How does a small protein grip a nonpolar patch surrounded by charges? This site on a DUF1893 domain-containing protein from a Chloroflexota bacterium sets leucine, proline and phenylalanine among arginines and acidic residues. Our 67-residue minibinder must cover the oily surface while leaving those charges either water or a partner.

Target sequence: MTDLEIAKQKLNSDSLAFVIVNAGAILCAGTREGIGELIETIDALGDTLHGAALADKIVGKAVAMVARAAHIRAVYSPMMSQAACDALVVAHIPFEYDHLVPLVLNKRNDGPCPMERLTLPIDEPAQATAALREFVKARATQPLRTG

Starting binder: NPSARRTYSLEELVELFISRFRSFVEGLGDPDLSDEERAVLVRHGRESFPQYVEWILEAAEEERAAQ

Predicted complex (target, then binder):
């Protein structure tokens, strides 16, 4: 089995948000939705991710750009956006999906989710990753209770 | 580093700019965004969207010169 096939199988068999596989071994898996845990994992593992395969429950442009910055070799998702595919094609990263959508939608299904909106205009993976870190930080600094 | 700029024709760059900018502006009113999250979107949009204008003008000049 390829690293991507291992990652896909693990993602689909467990309640996981993402799985990263390299050299036939699961390097890590995350359970929290949103891009924050993926970014933390990439920061923690650094160069050990170069050439790894990523399976993620929802791959929009945000995840695609982070994967490019981390030098991920292949990507799978049950749901992938066209914007993510375009970003992966530019980087020559092979990918696989079950369902293709134009854009990852917000909770209301009335427009792109905030991470799609944030990363859509950004062409450089390092810039996109930095913008996503700012976004995650902004969300983490929200008042826990305002009333 | 790979870049989307050289991947797209003039027509494609214009279509990408229009669709992405319209969607971005419409999304600034998303009630699920905090003020801090919205400020991050605005800041990065201000940095990124002018680049599309430069790409489009460059592509248009290249097409004219090739005729």
């Amino acid at each position: 089995m390829t690293d991507l096939e291992i990652a896909k199988q693990k993602l689909n068999s467990d309640s996981l948000a993402f799985v990263i596989v390299n050299a036939g071994a699961i390097l890590c898996a995350g359970t929290r939705e949103g891009i924050g845990e993926l970014i933390e994992t990439i920061d923690a593992l650094g160069d050990t991710l170069h050439g790894a395969a990523l399976a993620d429950k929802i791959v929009g442009k945000a995840v695609a750009m982070v994967a490019r910055a981390a030098h991920i070799r292949a990507v799978y998702s049950p749901m992938m956006s066209q914007a993510a595919c375009d970003a992966l094609v530019v980087a020559h990263i092979p990918f696989e999906y079950d369902h293709l959508v134009p854009l990852v939608l917000n909770k209301r299904n009335d427009g792109p989710c905030p991470m799609e909106r944030l990363t859509l205009p950004i062409d450089e993976p390092a810039q996109a990753t930095a913008a996503l870190r700012e976004f995650v930080k902004a969300r983490a600094t929200q008042p826990l209770r305002t009333g | 580093n790979p870049s989307a700029r050289r991947t797209y024709s003039l027509e494609e760059l214009v279509e990408l700019f229009i669709s992405r900018f319209r969607s971005f502006v419409e999304g600034l009113g998303d009630p699920d965004l905090s003020d801090e999250e919205r400020a991050v979107l605005v800041r990065h949009g201000r940095e990124s969207f002018p680049q599309y204008v430069e790409w489009i003008l460059e592509a248009a000049e290249e097409e004219r010169a090739a005729q």

Every structure and binding outcome here comes from computation rather than experiment. Each candidate modifies the incumbent, the best design so far, and is judged against it. Substituted residues are always the binder's, and the residues they touch are the target's.

## Candidate 1

In the binder's opening loop, P2 rests on target V90 and A91; in helix 2, V40 meets target E134 and F135. Would you expect P2A+V40F to help engagement?

Prediction: No, it should hinder engagement greatly. No reliable pose emerges. Phenylalanine may crowd the interface, though losing proline could also matter.

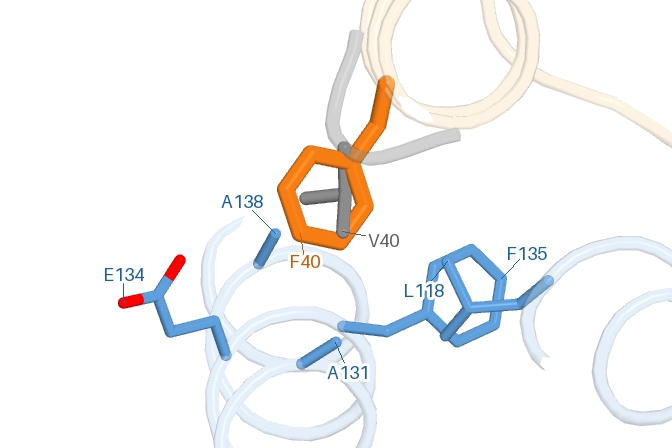
V40F near target E134 and F135, with the old side chain gray, the new orange and target residues blue. In every panel, a dashed line is a polar contact in that particular model; the discussion ignores those that don't recur across predictions.

## Candidate 2

F24 in helix 1 grazes target R117, and S48 in helix 2 lies against target P121. Is binding diminished in F24E+S48T?

Prediction: Yes, sharply. The binder cannot be placed confidently. Losing an aromatic ring or adding a branched side chain might disturb helix packing.

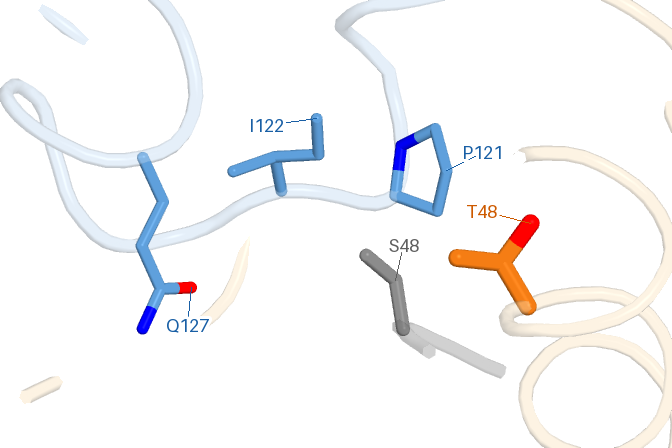
S48T near target P121, I122 and Q127.

## Candidate 3

G27 in helix 1 skims target R117, while E37 in helix 2 lies along target F135, A138 and R139. Does G27E+E37D leave binding intact?

Prediction: No, it impairs binding severely. The pose is uncertain; glutamate may not fit where glycine does, or aspartate may reach too little of the target.

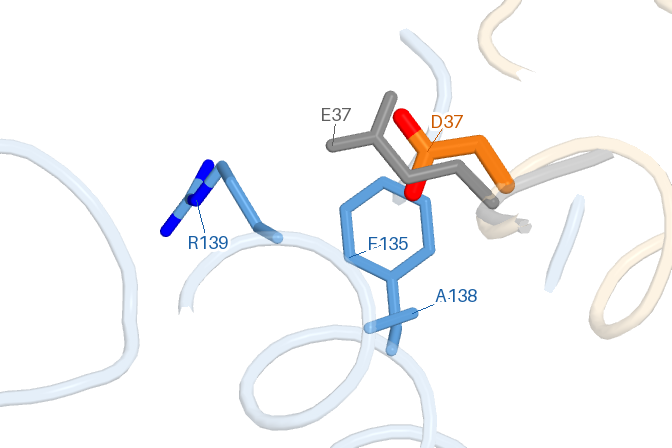
E37D overlaid near target F135, A138 and R139.

## Candidate 4

R20 in helix 1 hydrogen-bonds to the backbone of target L120, near positively charged K61. L41 in helix 2 touches target L118 and F135. Would you expect R20H+L41F to help?

Prediction: Yes, it should help, and this becomes the incumbent. F41 keeps leucine's partners and adds target P114 and R117, while H20 retains the hydrogen bond. Broader packing and reduced charge repulsion may both contribute.

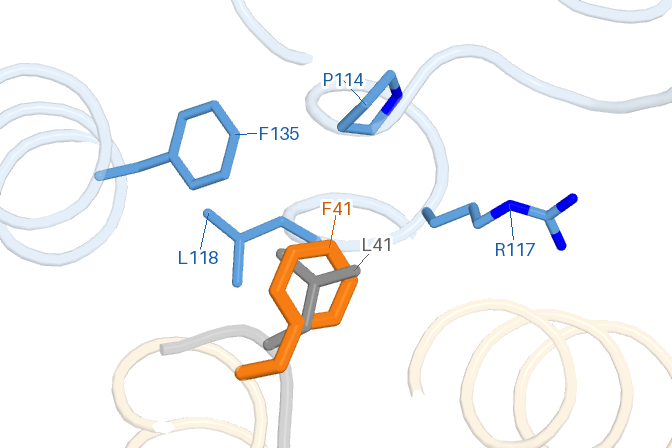
L41F among target P114, R117, L118 and F135.

## Candidate 5

E26 in helix 1 forms a salt bridge with target R117. L33, in the loop connecting the helices, covers target P114 and F135. Is binding diminished in E26R+L33K?

Prediction: Yes, greatly. No dependable pose appears. Lysine's charge plausibly suits that nonpolar patch poorly, though its effect is not isolated.

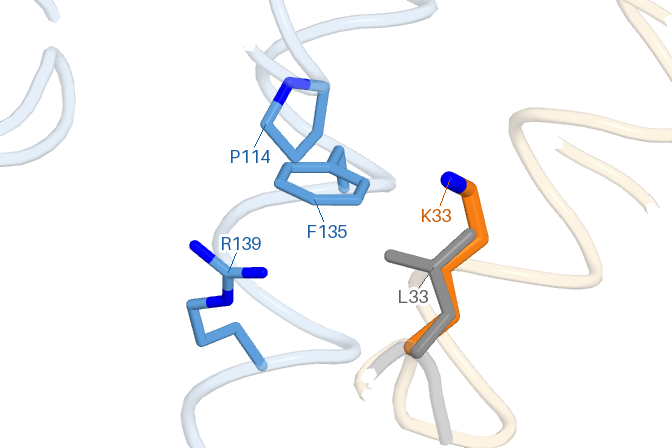
L33K overlaid near target P114, F135 and R139.

## Candidate 6

In helix 2, E36 touches target A138, and F41 spans target P114, R117, L118 and F135. Does E36D+F41I leave binding intact?

Prediction: No, it impairs binding. I41 keeps only L118 and F135, and D36 scarcely reaches the target. Both smaller side chains probably sacrifice useful packing.

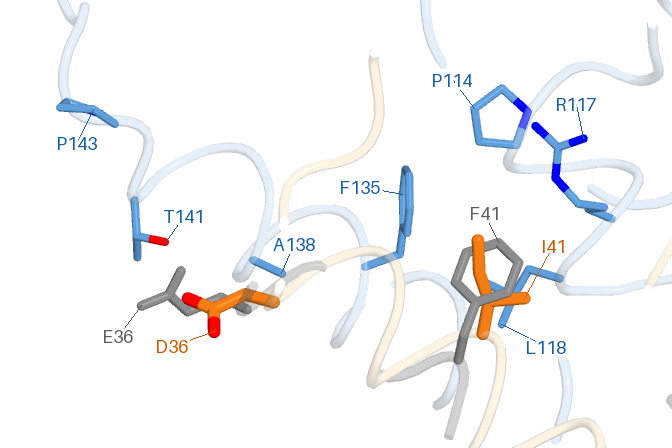
E36D+F41I near target P114, R117, L118, F135 and A138.

## Candidate 7

H20 hydrogen-bonds to target L120, and W55 in helix 2 leans on target D123. Would you expect H20Y+W55I to help?

Prediction: No, engagement seems unaffected, so the incumbent stays. Y20 touches L120 without the hydrogen bond, and I55 only brushes D123, suggesting neither original interaction is essential.

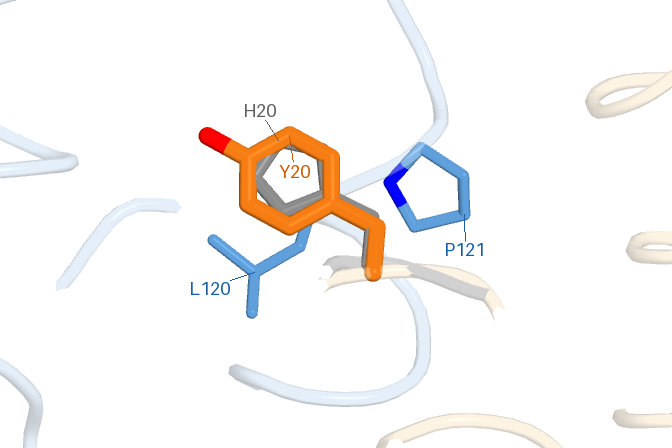
H20Y beside target L120 and P121.

## Candidate 8

E26 pairs with target R117, and connecting-loop D30 with target R108. Is binding diminished in E26D+D30Q?

Prediction: Yes, greatly. D26 has no stable partner, and Q30 merely grazes target P112 and R117. Shortening one acid and neutralizing the other removes both salt bridges, a likely source of the loss.

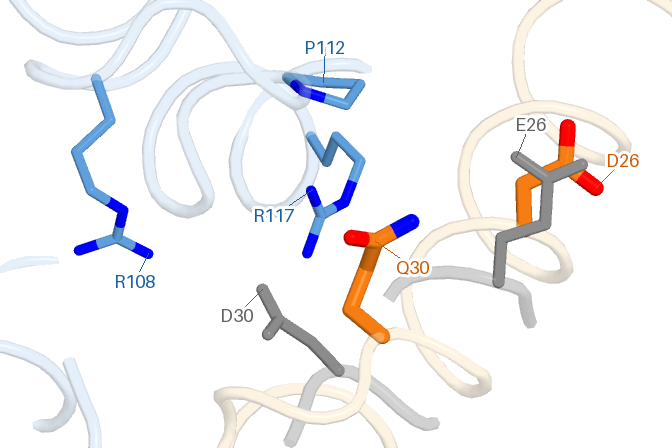
E26D+D30Q near target R108, P112 and R117.

## Candidate 9

Connecting-loop D32 also pairs with target R108, while E36 meets target A138. Does D32N+E36L leave binding intact?

Prediction: No, it impairs binding severely. No convincing pose remains. Asparagine preserves aspartate's size but not its charge, so weaker attraction to R108 is one possible cause.

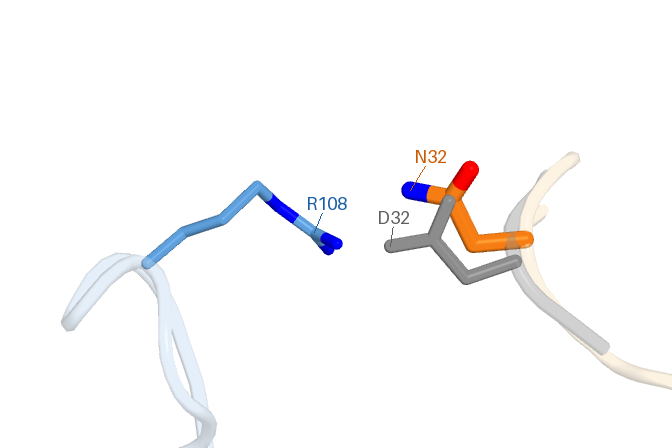
D32N overlaid near target R108.

## Candidate 10

H20 bonds to the backbone of target L120, and E26 pairs with target R117. Would you expect H20L+E26K to help?

Prediction: No, engagement seems unchanged, and neither substitution is kept. L20 still touches L120; K26 skims target D110 and R117. The salt bridge appears dispensable here, casting suspicion on the substitutions that accompany E26R and E26D.

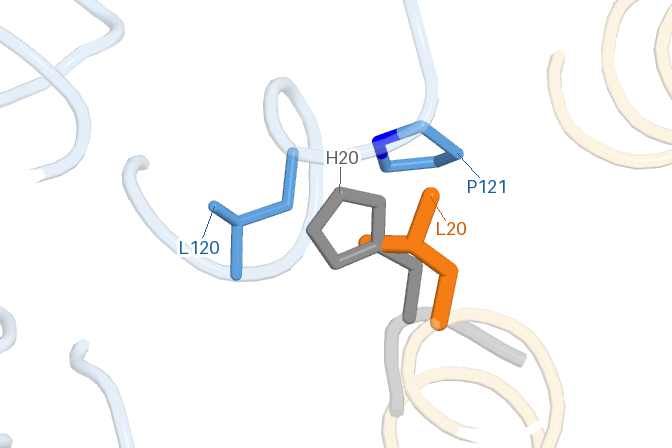
H20L beside target L120 and P121.

## Candidate 11

D32 pairs with target R108; E37 pairs with target R139 and lies against F135 and A138. Is binding diminished in D32K+E37V?

Prediction: Yes, drastically. Placement becomes unreliable. Removing two acids and adding a positive charge probably works against this arginine-rich edge.

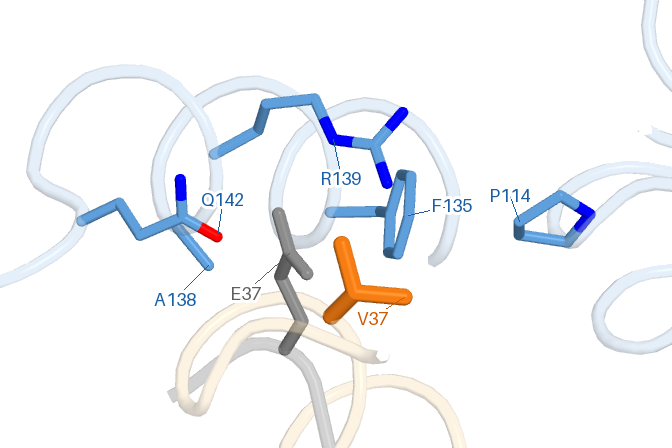
E37V overlaid near target F135, A138 and R139.

## Candidate 12

The backbone of opening-loop A4 hydrogen-bonds to target D123, and L33 covers target P114 and F135. Does A4N+L33R leave binding intact?

Prediction: No, it impairs binding greatly. The binder adopts a different pose, with R33 against target H92 and bonded to the backbone of V89, and N4 lacking a steady partner. As with lysine, charge at position 33 seems unwelcome.

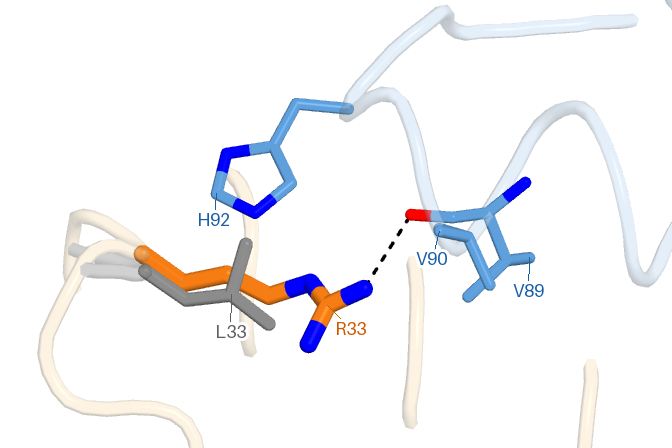
L33R in an overlay near target V89, V90 and H92.

## Candidate 13

In helix 2, R43 forms a salt bridge with target E134, and F49 rests on target P121. Would you expect R43M+F49Q to help?

Prediction: No, it should hinder engagement severely. There is no trustworthy pose. Losing the charge pair, the ring against proline, or both could be responsible.

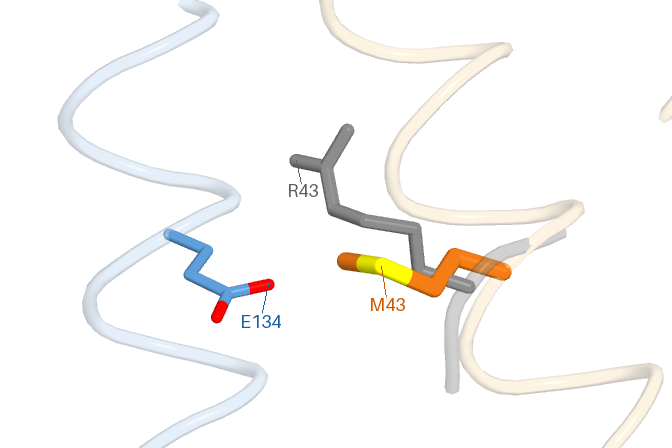
R43M beside target E134.

## Candidate 14

E26 pairs with target R117, and E47 in helix 2 touches target Q127. Is binding diminished in E26I+E47M?

Prediction: Yes, greatly. The pose is unresolved. The old contacts do not explain this, since other candidates lose each without evident cost.

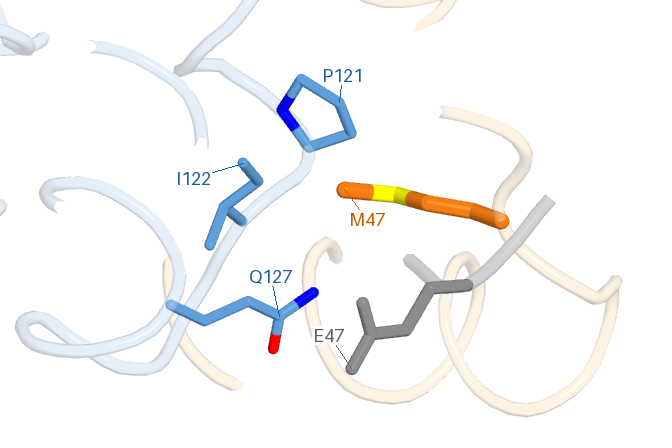
E47M overlaid near target P121, I122 and Q127.

## Candidate 15

Opening-loop T7 brushes target V90, while F41 covers target P114, R117, L118 and F135. Does T7D+F41Y leave binding intact?

Prediction: No, it impairs binding. D7 remains peripheral, but Y41 loses P114 and F135. Tyrosine's hydroxyl may be hard to accommodate in these largely nonpolar surroundings.

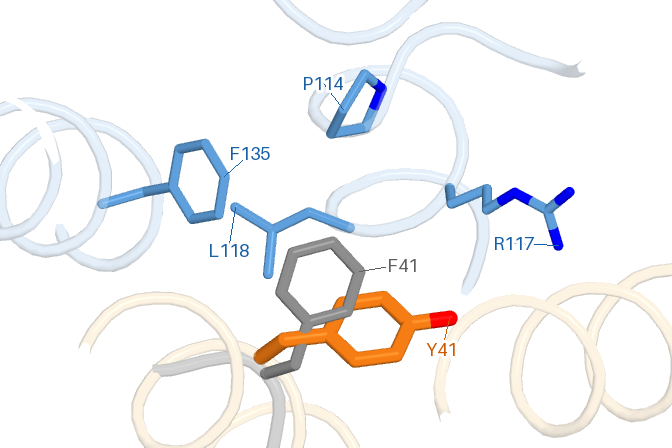
F41Y among target P114, R117, L118 and F135.

## Candidate 16

N1, at the binder's tip, has no lasting target contact; Y52 in helix 2 rests on target P121. Would you expect N1S+Y52E to help?

Prediction: Yes, it should help, and this becomes the incumbent. S1 hydrogen-bonds to target E124 and touches P125, while E52 only grazes P121. Binder E37 also gains a salt bridge with target R145. These additions may outweigh the lost packing, but neither substitution can be credited alone.

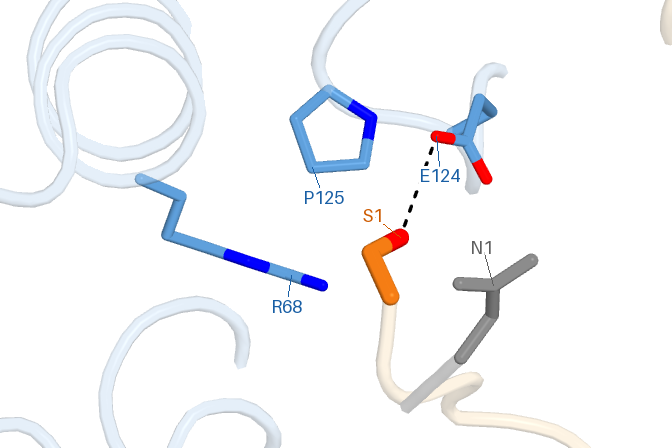
N1S near target R68, E124 and P125.

## Candidate 17

L33 covers target P114 and F135, and Q51 in helix 2 just reaches target Q127. Is binding diminished in L33Y+Q51N?

Prediction: Yes, diminished. Y33 keeps P114 and hydrogen-bonds to target R117 but leaves F135; N51 has no steady contact. Binder S1 and P2 lose hydrogen bonds too, which may contribute.

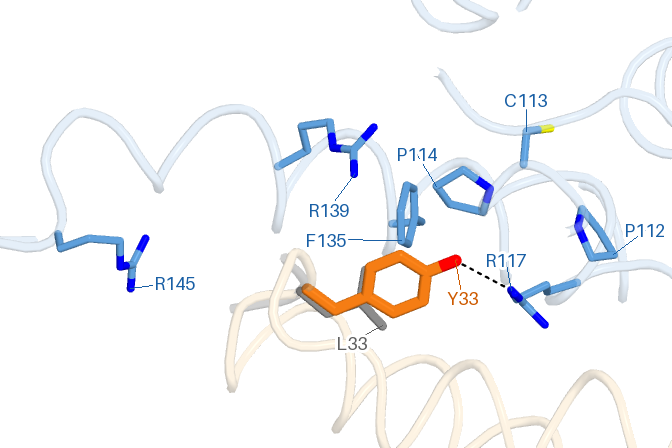
L33Y near target P114, R117 and F135.

## Candidate 18

L33 sits on target P114 and F135, while E36 now only skims target A138 and Q142. Does L33Y+E36A leave binding intact?

Prediction: Yes, essentially untouched, and the incumbent stays. Y33 retains both partners and hydrogen-bonds to the target backbone at P114 and L118; A36 grazes A138. The opening loop trades some contacts for others. Tyrosine thus seems tolerable in some contexts, perhaps when F135 stays covered.

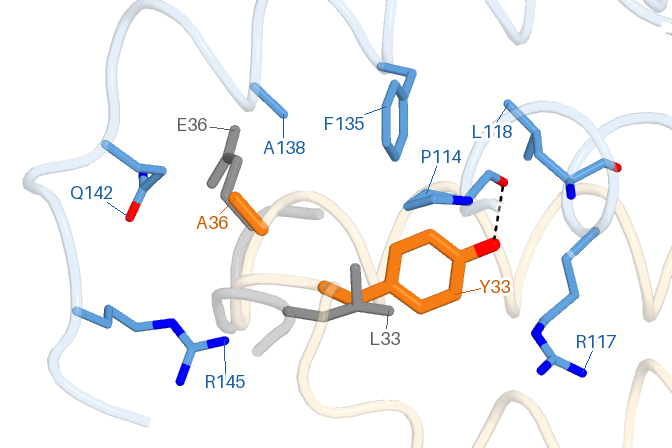
L33Y+E36A near target P114, L118, F135 and A138.

## What the target wants

The best design is candidate 16, carrying N1S+R20H+L41F+Y52E. It is predicted to bind far better than the start, with a confidently modelled interface.

Final binder: SPSARRTYSLEELVELFISHFRSFVEGLGDPDLSDEERAVFVRHGRESFPQEVEWILEAAEEERAAQ

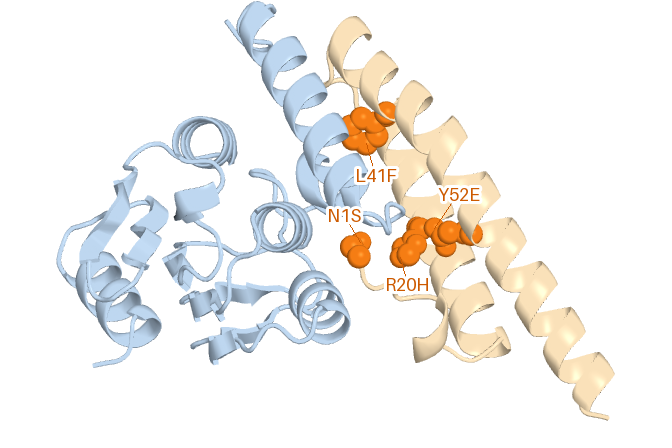
The final complex, with the target pale blue, the binder pale orange and the side chains of N1S+R20H+L41F+Y52E as orange spheres.

The predictions favor a nonpolar center, with binder L33, V40 and F41 covering the patch formed by target P114, L118 and F135. At position 41, designs with phenylalanine outperform those with leucine, isoleucine or tyrosine. At position 33, leucine serves well and tyrosine sometimes matches it, whereas both positive residues accompany large predicted losses.

Around that center, they favor complementary charges: binder D30 and D32 facing target R108, binder E37 reaching target R139 and R145, and binder R43 facing target E134. Candidates that remove these charges or shorten E37 fare much worse, as do those with a bulky ring at 40 or glutamine replacing F49 against target P121.

Farther out, the favored design's opening loop hydrogen-bonds to target R68, D123 and E124 through serines and backbone, and binder position 20 accepts histidine, tyrosine or leucine against target L120. Because every substitution comes paired with another, these preferences remain inferences.